Antibody Fv design against a Thoeris anti-defense 2-like protein

This site asks an antibody to deal with charged and greasy chemistry side by side. Lysines and an arginine lie among aliphatic and aromatic residues, on a surface made mostly of loops and strands, and covering the nonpolar parts risks burying polar groups without a partner. The target is a Thoeris anti-defense 2-like domain-containing protein from the Parcubacteria group, and its sequence here may be just one domain. Nothing is measured in a lab: all structures are modelled, and each effect is called from a computed assessment of the interface.

Target sequence: MKKNLSQSPVPPKKESNKIVTNLSFPNAIQAIINGKKVRRVEWSSLKEYGLLKDNFLMIHRNGKFHTWIVSEGDLLAIDWVIVN

Starting Fv: VH: QVQLPESGPRLVKPSETLSLTCSVSGESVTNTNAVWTWIRQHPGKGLEWIGNILLPVVTQYSPSLKTRLTISIDTSKNQFYLRLNSATAADTAVYYCARGRIDDESDPIPFLGLDVWGQGTTVTVSS VL: DIVMTQSPLSLPVTPGEPASISCRSSQSLVDVDGVSELDWYLQKPGQSPQLLIYLASNRFSGVPDRFSGSGSGTYFTLKISRVEAEDVGVYYCMQSYGDLLTFGQGTKVEIK

Backbone model:
Amino acid sequence: MKKNLSQSPVPPKKESNKIVTNLSFPNAIQAIINGKKVRRVEWSSLKEYGLLKDNFLMIHRNGKFHTWIVSEGDLLAIDWVIVN
Amino acid sequence: QVQLPESGPRLVKPSETLSLTCSVSGESVTNTNAVWTWIRQHPGKGLEWIGNILLPVVTQYSPSLKTRLTISIDTSKNQFYLRLNSATAADTAVYYCARGRIDDESDPIPFLGLDVWGQGTTVTVSS
Amino acid sequence: DIVMTQSPLSLPVTPGEPASISCRSSQSLVDVDGVSELDWYLQKPGQSPQLLIYLASNRFSGVPDRFSGSGSGTYFTLKISRVEAEDVGVYYCMQSYGDLLTFGQGTKVEIK
């Protein structure tokens, strides 16, 4: 066979027909409880997201996980998206 | 089987907008673990990252180009785009589109490399 | 910004001999899991770059086992155990630890 991309050690690509955007904070928290990562559109970073990690609400930022102290801006935001 | 041909004008006049298209086949641009990337290479020089987009919401731009740069995506055409305003001769280069991957089921989320590249398109900015 | 510095910039080789290229980053590329986000790419003459190694030491699919990557933190090495004629080209390291992707300046490998 001339192509061996199916033998890649890279994880299989994940296709999604559903992109969930424009969530309110309560809906973003529900996604976190369901095991998803979330972020705001305004963050503009692949490496910045909130999640539930070891039963704590955490945020990944600047290469580290931190306890996520939710701001008033976060509570009122409607630009949440799910990052699988 | 994934292919990423670049297309667009090969000659751009100074001060005009450099606009390129990457046409994606064999995969949907809506794939949430794919990072759609632009890279360029000046004549006789190394590789320079321009920016990337992960649908629908994350764009990242090289700081040196950020004020002139827009990367966008059209899901209905399965394409992503590079727009670089106010072109100068310093923007003369071969431009590549590439696909990166992330493992979004991991914490932290690792970048797994730029594993598919287009053939490259040469853009010359000259009067 | 993370600066990537390759050494050497030019590497003439004899086919059948080993080759080694180093890459140094201005800051650690290690995540909290101990994984270094460092890739190696080869650009053969007249071709697009191709991925060789990702996450410092993982060989990409279809890459011959004579290529190996090692290192962690700030210092990384790509080794070719027996150079073949088709291995000529420019080798680049790239970091993906930060929000920006940064390439090294390249190492040109050529037959002497």
């Amino acid at each position: 066979m001339k192509k061996n991309l199916s033998q890649s050690p890279v994880p299989p690509k994940k296709e999604s027909n559903k992109i969930v955007t424009n969530l309110s904070f309560p809906n973003a928290i529900q996604a976190i409880i369901n095991g998803k990562k979330v972020r705001r559109v305004e963050w503009s970073s692949l490496k910045e997201y909130g999640l539930l990690k070891d039963n704590f609400l955490m945020i990944h930022r600047n290469g580290k996980f931190h306890t996520w102290i939710v701001s008033e801006g976060d509570l009122l935001a409607i630009d949440w998206v799910i990052v699988n | 089987q994934v292919q990423l041909p670049e297309s667009g004008p090969r000659l751009v006049k100074p001060s005009e907008t450099l606009s390129l298209t990457c046409s994606v086949s064999g995969e949907s641009v809506t794939n949430t673990n794919a990072v759609w990337t632009w890279i360029r290479q000046h004549p006789g020089k190394g590789l320079e990252w321009i920016g990337n987009i992960l649908l629908p919401v994350v764009t990242q731009y090289s700081p040196s180009l950020k004020t002139r740069l827009t990367i966008s995506i059209d899901t209905s055409k399965n394409q992503f785009y590079l727009r670089l305003n106010s072109a100068t001769a310093a923007d003369t280069a071969v431009y590549y589109c590439a696909r990166g991957r992330i493992d979004d089921e991991s914490d932290p989320i690792p970048f797994l490399g730029l594993d598919v590249w287009g053939q490259g398109t040469t853009v010359t900015v000259s009067s | 910004d993370i600066v990537m510095t390759q050494s050497p910039l030019s590497l003439p080789v004899t086919p059948g001999e080993p080759a080694s290229i180093s890459c140094r980053s201005s800051q650690s590329l290690v995540d909290v899991d101990g994984v270094s986000e460092l890739d190696w790419y080869l650009q053969k003459p007249g071709q697009s770059p191709q991925l060789l190694i990702y996450l410092a030491s993982n060989r990409f699919s279809g890459v011959p086992d004579r290529f190996s990557g090692s290192g962690s933190g700030t210092y990384f090495t790509l080794k070719i155990s027996r150079v073949e004629a088709e291995d000529v080209g420019v080798y680049y390291c790239m970091q993906s630890y930060g929000d920006l992707l940064t390439f090294g300046q390249g190492t040109k490998v050529e037959i002497k």

Residues are numbered sequentially along each chain, not by an antibody scheme. Antibody residues are marked heavy or light. Each round mutates the parent sequence, the best design so far, and is compared with it.

In the starting model, heavy CDR-H2 rests against target I19, V41 and L46. CDR-H3 lies along target K37, Y49 and F65, with heavy D107 forming a salt bridge to K37. Light E37 forms another with target K47.

Round 1 combines heavy L112V, light R59V and light S96Y, and is predicted to weaken binding. The variant cannot be placed reliably on the target, so its contacts are unknown. In the parent, only light S96 in CDR-L3 has a steady contact, a backbone hydrogen bond to target K47. A tyrosine might crowd that spot, but the three effects cannot be separated. The parent sequence stays.

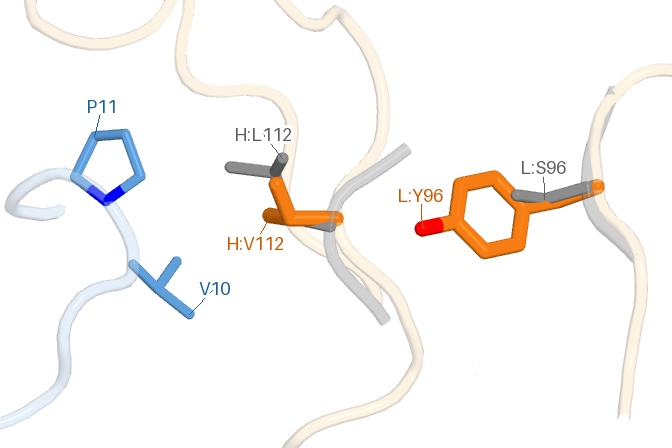
Light S96Y and heavy L112V overlaid on the parent complex near target V10 and P11, with old side chains gray, new ones orange and target residues blue. These views use one predicted model apiece and draw its polar contacts as dashes; the text goes by what most predictions agree on, which may be fewer bonds.

Round 2 makes heavy S106P, and weaker binding is the prediction. The serine, in CDR-H3, only grazes target K37 and Y49, yet with proline no dependable complex emerges. Proline removes the backbone NH and restricts the chain's angles, which may disturb the loop's path past target K37. The mutation is dropped.

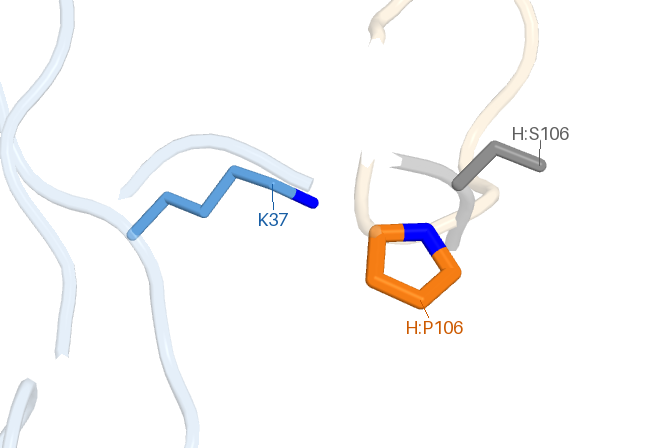
Heavy S106P beside target K37.

In round 3, heavy V57I, D103Y and L112F together are predicted to weaken binding. Heavy V57 in CDR-H2 rests on target V41, while the two CDR-H3 residues have no consistent partner. All three replacements are larger, but the variant's placement is too uncertain to show whether crowding is responsible. None is kept.

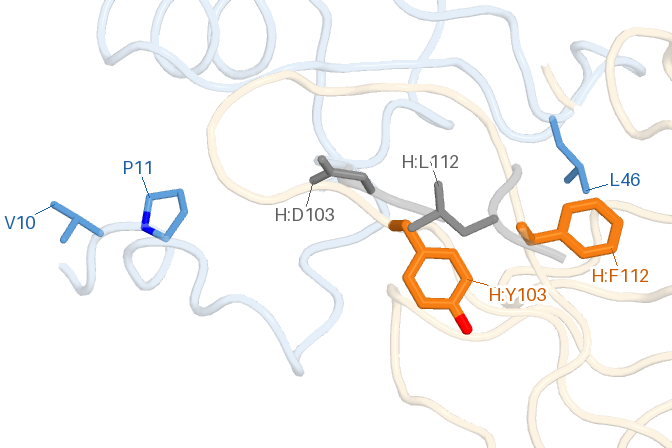
Heavy D103Y and L112F with target V10, P11 and L46.

Round 4 brings heavy L54M, V58L and E105D, which are predicted to strengthen binding. In CDR-H2, heavy M54 covers target L46 as the leucine did. Heavy L58 stays against target R39 but leaves S44, S45 and L46 for V41 and V81, nonpolar partners that suit leucine. In CDR-H3, heavy E105 only brushed target K37 and N84, whereas the shorter aspartate hydrogen bonds to N84.

The Fv also shifts. Light D31 gains a hydrogen bond to target H60 and a contact with G63, light V32 bonds backbone to backbone with target G63, and heavy P56 leaves target T21. The credit belongs to the set, which becomes the parent sequence.

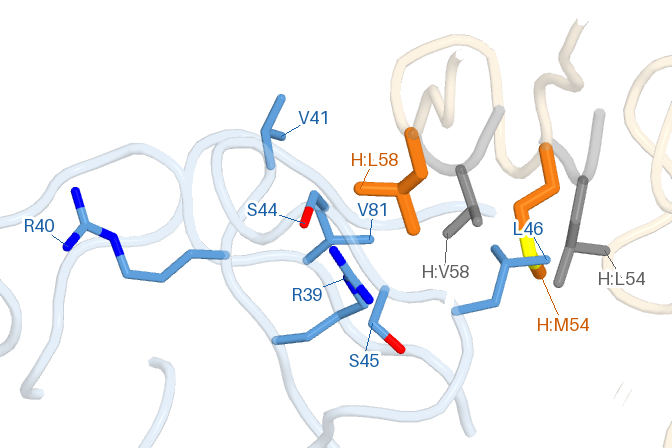
Heavy V58L and L54M among target R39, V41, S44, S45, L46 and V81.

Round 5 makes heavy V57P and is predicted to strengthen binding greatly. Proline keeps the valine's contact with target V41 and adds a backbone hydrogen bond to target R39. As the Fv resettles, neighbouring heavy P56 also bonds to R39 through its backbone and meets target V81. Heavy L58 trades target V41 for S44, and heavy Q60 slips off target L46. Consecutive prolines probably stiffen the tip of CDR-H2 with its carbonyls facing the arginine. The mutation is carried forward.

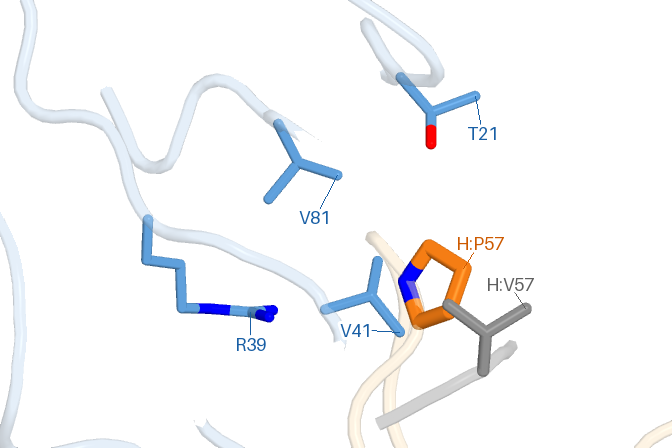
Heavy V57P near target T21, R39, V41 and V81, with the earlier antibody overlaid on the new complex.

Round 6, with heavy T32L, P108K and D115E, is predicted to weaken binding sharply. No trustworthy arrangement is found for the variant. In the parent, heavy T32 in CDR-H1 touches target I19, heavy P108 sits against target H60 and F65, and heavy D115 has no steady contact. Putting a flexible, charged lysine against those rings is a plausible cause, though not an isolated one. The set is discarded.

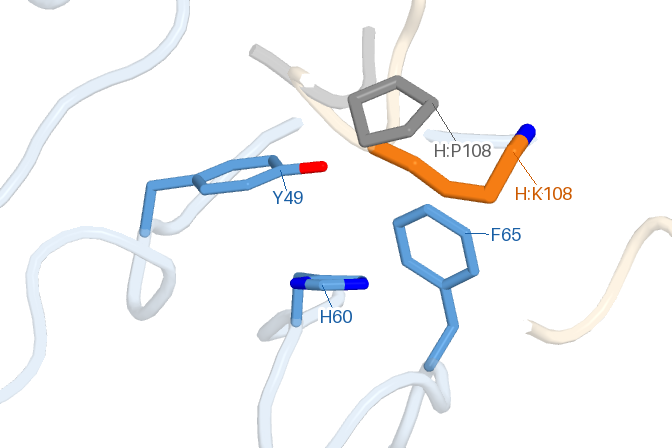
Heavy P108K with target Y49, H60 and F65.

Round 7 tests heavy I109N, and predicted binding weakens. The isoleucine lies against target K37 and Y49 and makes a backbone hydrogen bond to Y49. Asparagine replaces all this with a hydrogen bond to K37, and the Fv moves. Heavy S106 gains a bond to target K37, and heavy D107 leaves target L51 for Y49 and F65, but heavy D104 and D105 lose bonds to target K37 and N84 respectively. New polar contacts apparently do not repay the loss of nonpolar cover over the lysine stem and tyrosine ring. The isoleucine stays.

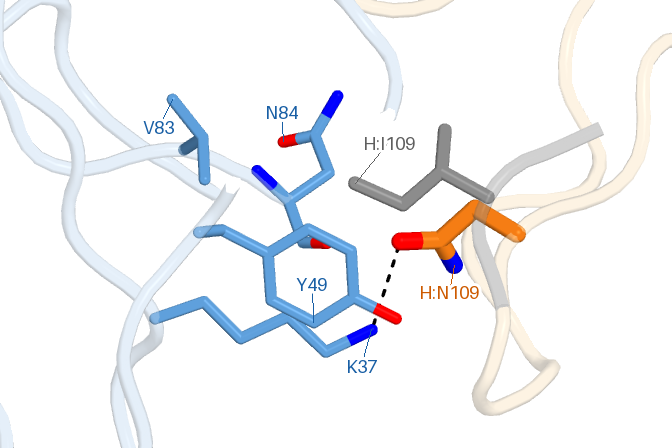
Heavy I109N with target K37, Y49, V83 and N84.

Round 8 is heavy V35A, for which the prediction is much weaker binding. This CDR-H1 valine touches target L46, and alanine falls short of it. CDR-H3 adjusts: heavy I109 reaches target L46 and K47, and heavy S106 bonds to target K37, but heavy P108 loses target F65. The valine may both cover L46 and support the neighbouring loop, so it is retained.

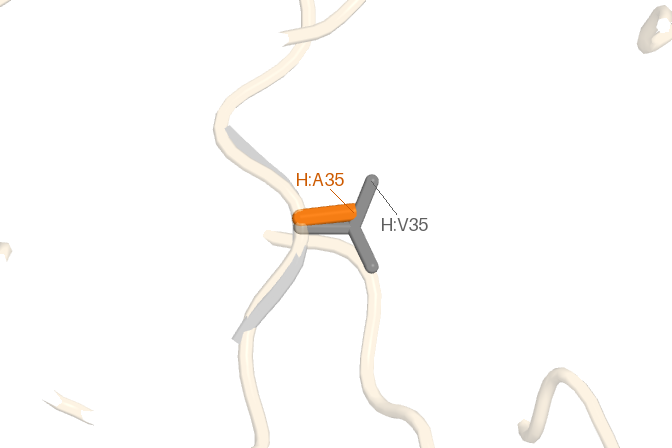
Heavy V35A, with the earlier antibody overlaid on the new complex and no target residue close enough to draw.

Round 9 joins heavy P57A and D115G with light D99T, and is predicted to weaken binding considerably. Heavy A57 still touches target V41, but both it and heavy P56 lack the backbone bonds to target R39. This fits the idea that proline contributes loop shape. Light T99, in CDR-L3, also loses the aspartate's hydrogen bond to target S45 and only skims that residue. Heavy position 115 has no steady contact either way. The cost may be shared, and the parent sequence is unchanged.

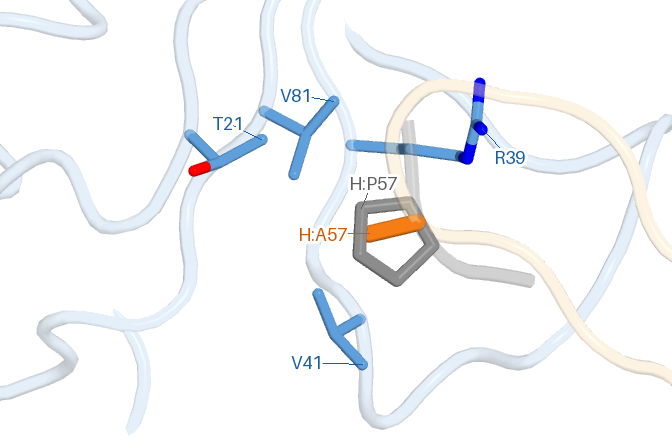
Heavy P57A near target T21, R39, V41 and V81.

In round 10, heavy Q60L and I102V are predicted to strengthen binding. The CDR-H2 glutamine only skirted target S44, S45 and L46, while leucine settles against L46, a natural nonpolar match. Heavy position 102 in CDR-H3 exchanges a faint contact with target L46 for one with V10. Light D99 gains a hydrogen bond to the backbone of target L46. The leucine is the likelier contributor, although it is not tested alone. Both mutations enter the parent sequence.

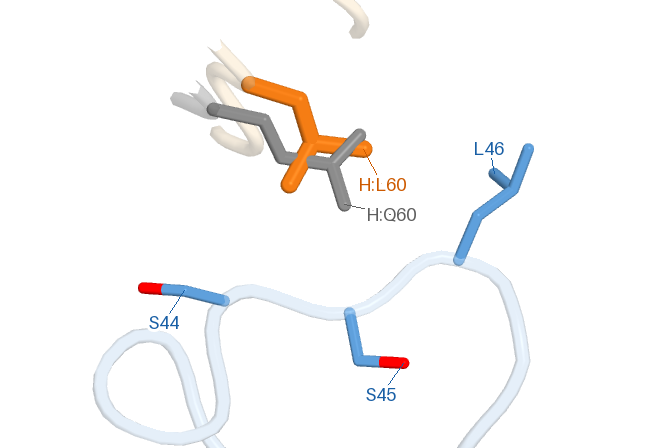
Heavy Q60L beside target S44, S45 and L46.

Round 11 makes heavy L55S, D107N and P108Y, and a large weakening of binding is predicted. Heavy S55 hardly reaches target I19, which the leucine covered. Heavy N107 keeps its contact with target L51 but, being neutral, loses the salt bridge to K37. Heavy Y108 gives up target H60 and F65. Both new CDR-H3 residues form backbone bonds to target Y49, while heavy I109 loses its own, and light D33 and V35 part from target K3. Any of these losses could matter, and the set is dropped.

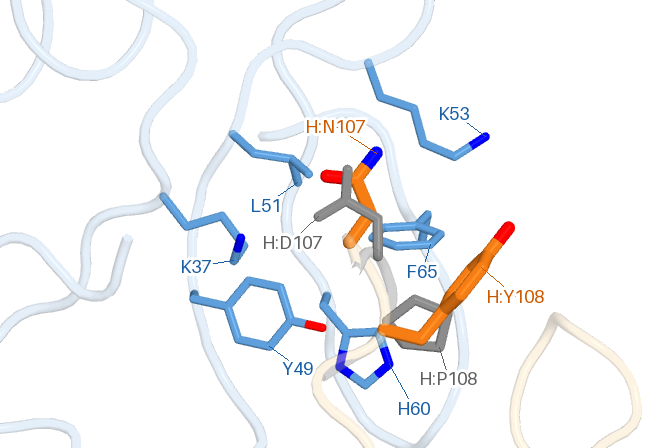
Heavy D107N and P108Y among target K37, Y49, L51, K53, H60 and F65.

Round 12 changes CDR-H3 with heavy D104L, P110V and F111P, and predicted binding strengthens. Heavy L104 gives up the aspartate's salt bridge to target K13 and its bonds to N84, but keeps the backbone bond to K37 and gains a nonpolar contact with V83. Heavy position 110 stays clear of the target and heavy 111 only brushes target K47, so moving the proline may act through loop shape. Heavy V102 and I109 now meet target L46 and heavy S106 bonds to target K37, while heavy D107 leaves target L51. Better nonpolar packing seems to outweigh the lost polar contacts. All three are carried forward.

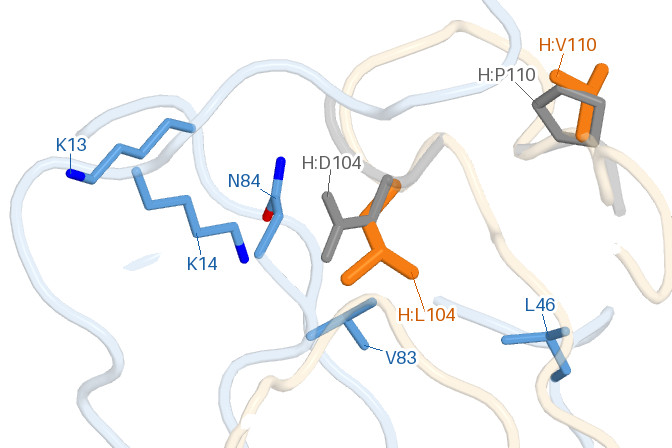
Heavy D104L and P110V with target K13, K14, L46, V83 and N84.

Round 13 pairs heavy T30S with light S36N and leaves predicted binding about the same. Threonine and serine alike only graze target N17 and I19 from CDR-H1, and light position 36 has no steady partner before or after. Heavy L112 loses its contact with target P11 at no evident cost. These are mild changes at the rim, and the parent sequence stays.

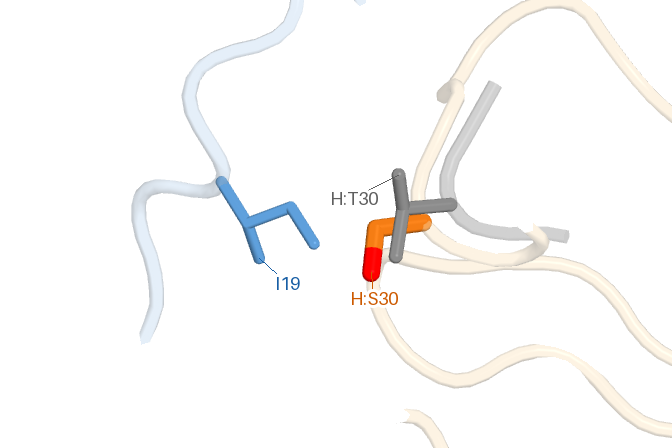
Heavy T30S near target I19.

Round 14 combines heavy T30I, heavy S106Y and light Y97L, and is predicted to weaken binding markedly. The modelled complex is too uncertain to read. In the parent, heavy T30 is peripheral, heavy S106 makes a backbone bond to target K37, and light Y97 makes one to target K47 while resting on G63. Tyrosine, like proline earlier, may fit poorly where the small heavy S106 sits, but the other mutations could equally be responsible. None is kept.

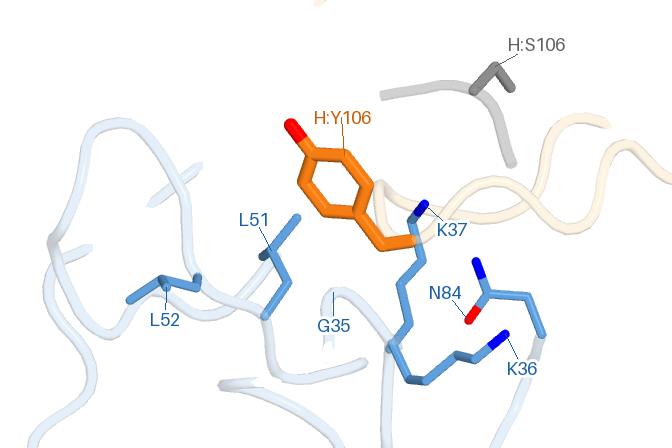
Heavy S106Y overlaid on the parent complex near target K36, K37, L51 and N84.

Round 15 makes light Y54M, and binding is predicted to be far weaker. This framework tyrosine lies against target P9, and with methionine the Fv has no reliable position on the target. An aromatic face is a good partner for a proline ring, and a flexible methionine probably cannot replace it. The tyrosine stays.

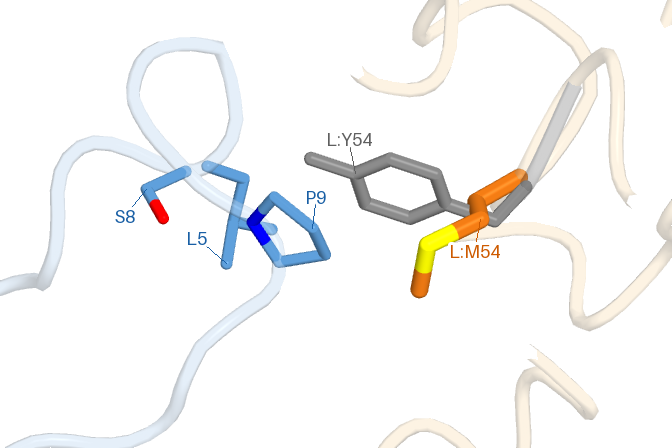
Light Y54M overlaid on the parent complex near target L5, S8 and P9.

The best design is the one from round 12. It carries heavy L54M, V57P, V58L, Q60L, I102V, D104L, E105D, P110V and F111P, with the light chain unchanged. Its interface is modelled with confidence, and it is predicted to bind much more strongly than the starting Fv.

Final Fv: VH: QVQLPESGPRLVKPSETLSLTCSVSGESVTNTNAVWTWIRQHPGKGLEWIGNIMLPPLTLYSPSLKTRLTISIDTSKNQFYLRLNSATAADTAVYYCARGRVDLDSDPIVPLGLDVWGQGTTVTVSS VL: DIVMTQSPLSLPVTPGEPASISCRSSQSLVDVDGVSELDWYLQKPGQSPQLLIYLASNRFSGVPDRFSGSGSGTYFTLKISRVEAEDVGVYYCMQSYGDLLTFGQGTKVEIK

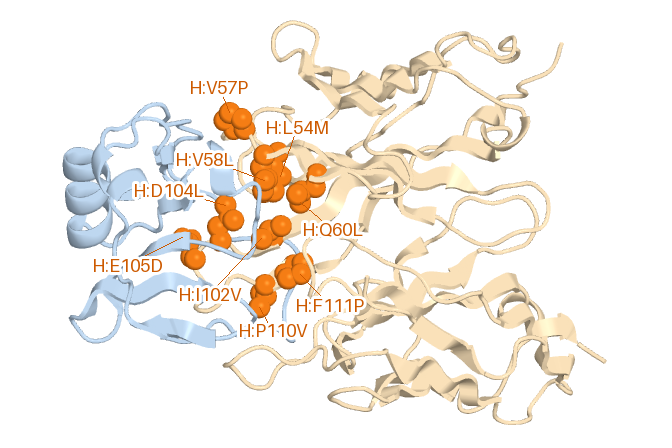
The final complex, with the target pale blue, the Fv pale orange and side chains that differ from the start shown as orange spheres.

The predictions favor nonpolar cover over target L46, supplied in the final model by heavy M54, L58, V102 and I109. Heavy V35 and L60 touch it in earlier models and are also worth keeping. Target I19 and V83 are matched by leucines at heavy 55 and 104. At target R39, the preference is for backbone hydrogen bonds from a rigid turn, with prolines at heavy 56 and 57.

Around target K37, Y49 and F65, the favored arrangement is a small serine at heavy 106, an acid at 107, proline at 108 and isoleucine at 109. The light chain completes the interface with an aromatic Y54 on target P9, and with acidic D31, E37 and D99 facing target H60, K47 and S45 respectively.

The clearest things to avoid, each predicted to weaken binding on its own, are shrinking heavy V35, putting proline at heavy 106, making heavy I109 polar and removing the ring of light Y54. Bulky replacements at heavy 106 and 108, and loss of the acid at heavy 107, look unfavorable too, though they are seen only in combination with other mutations.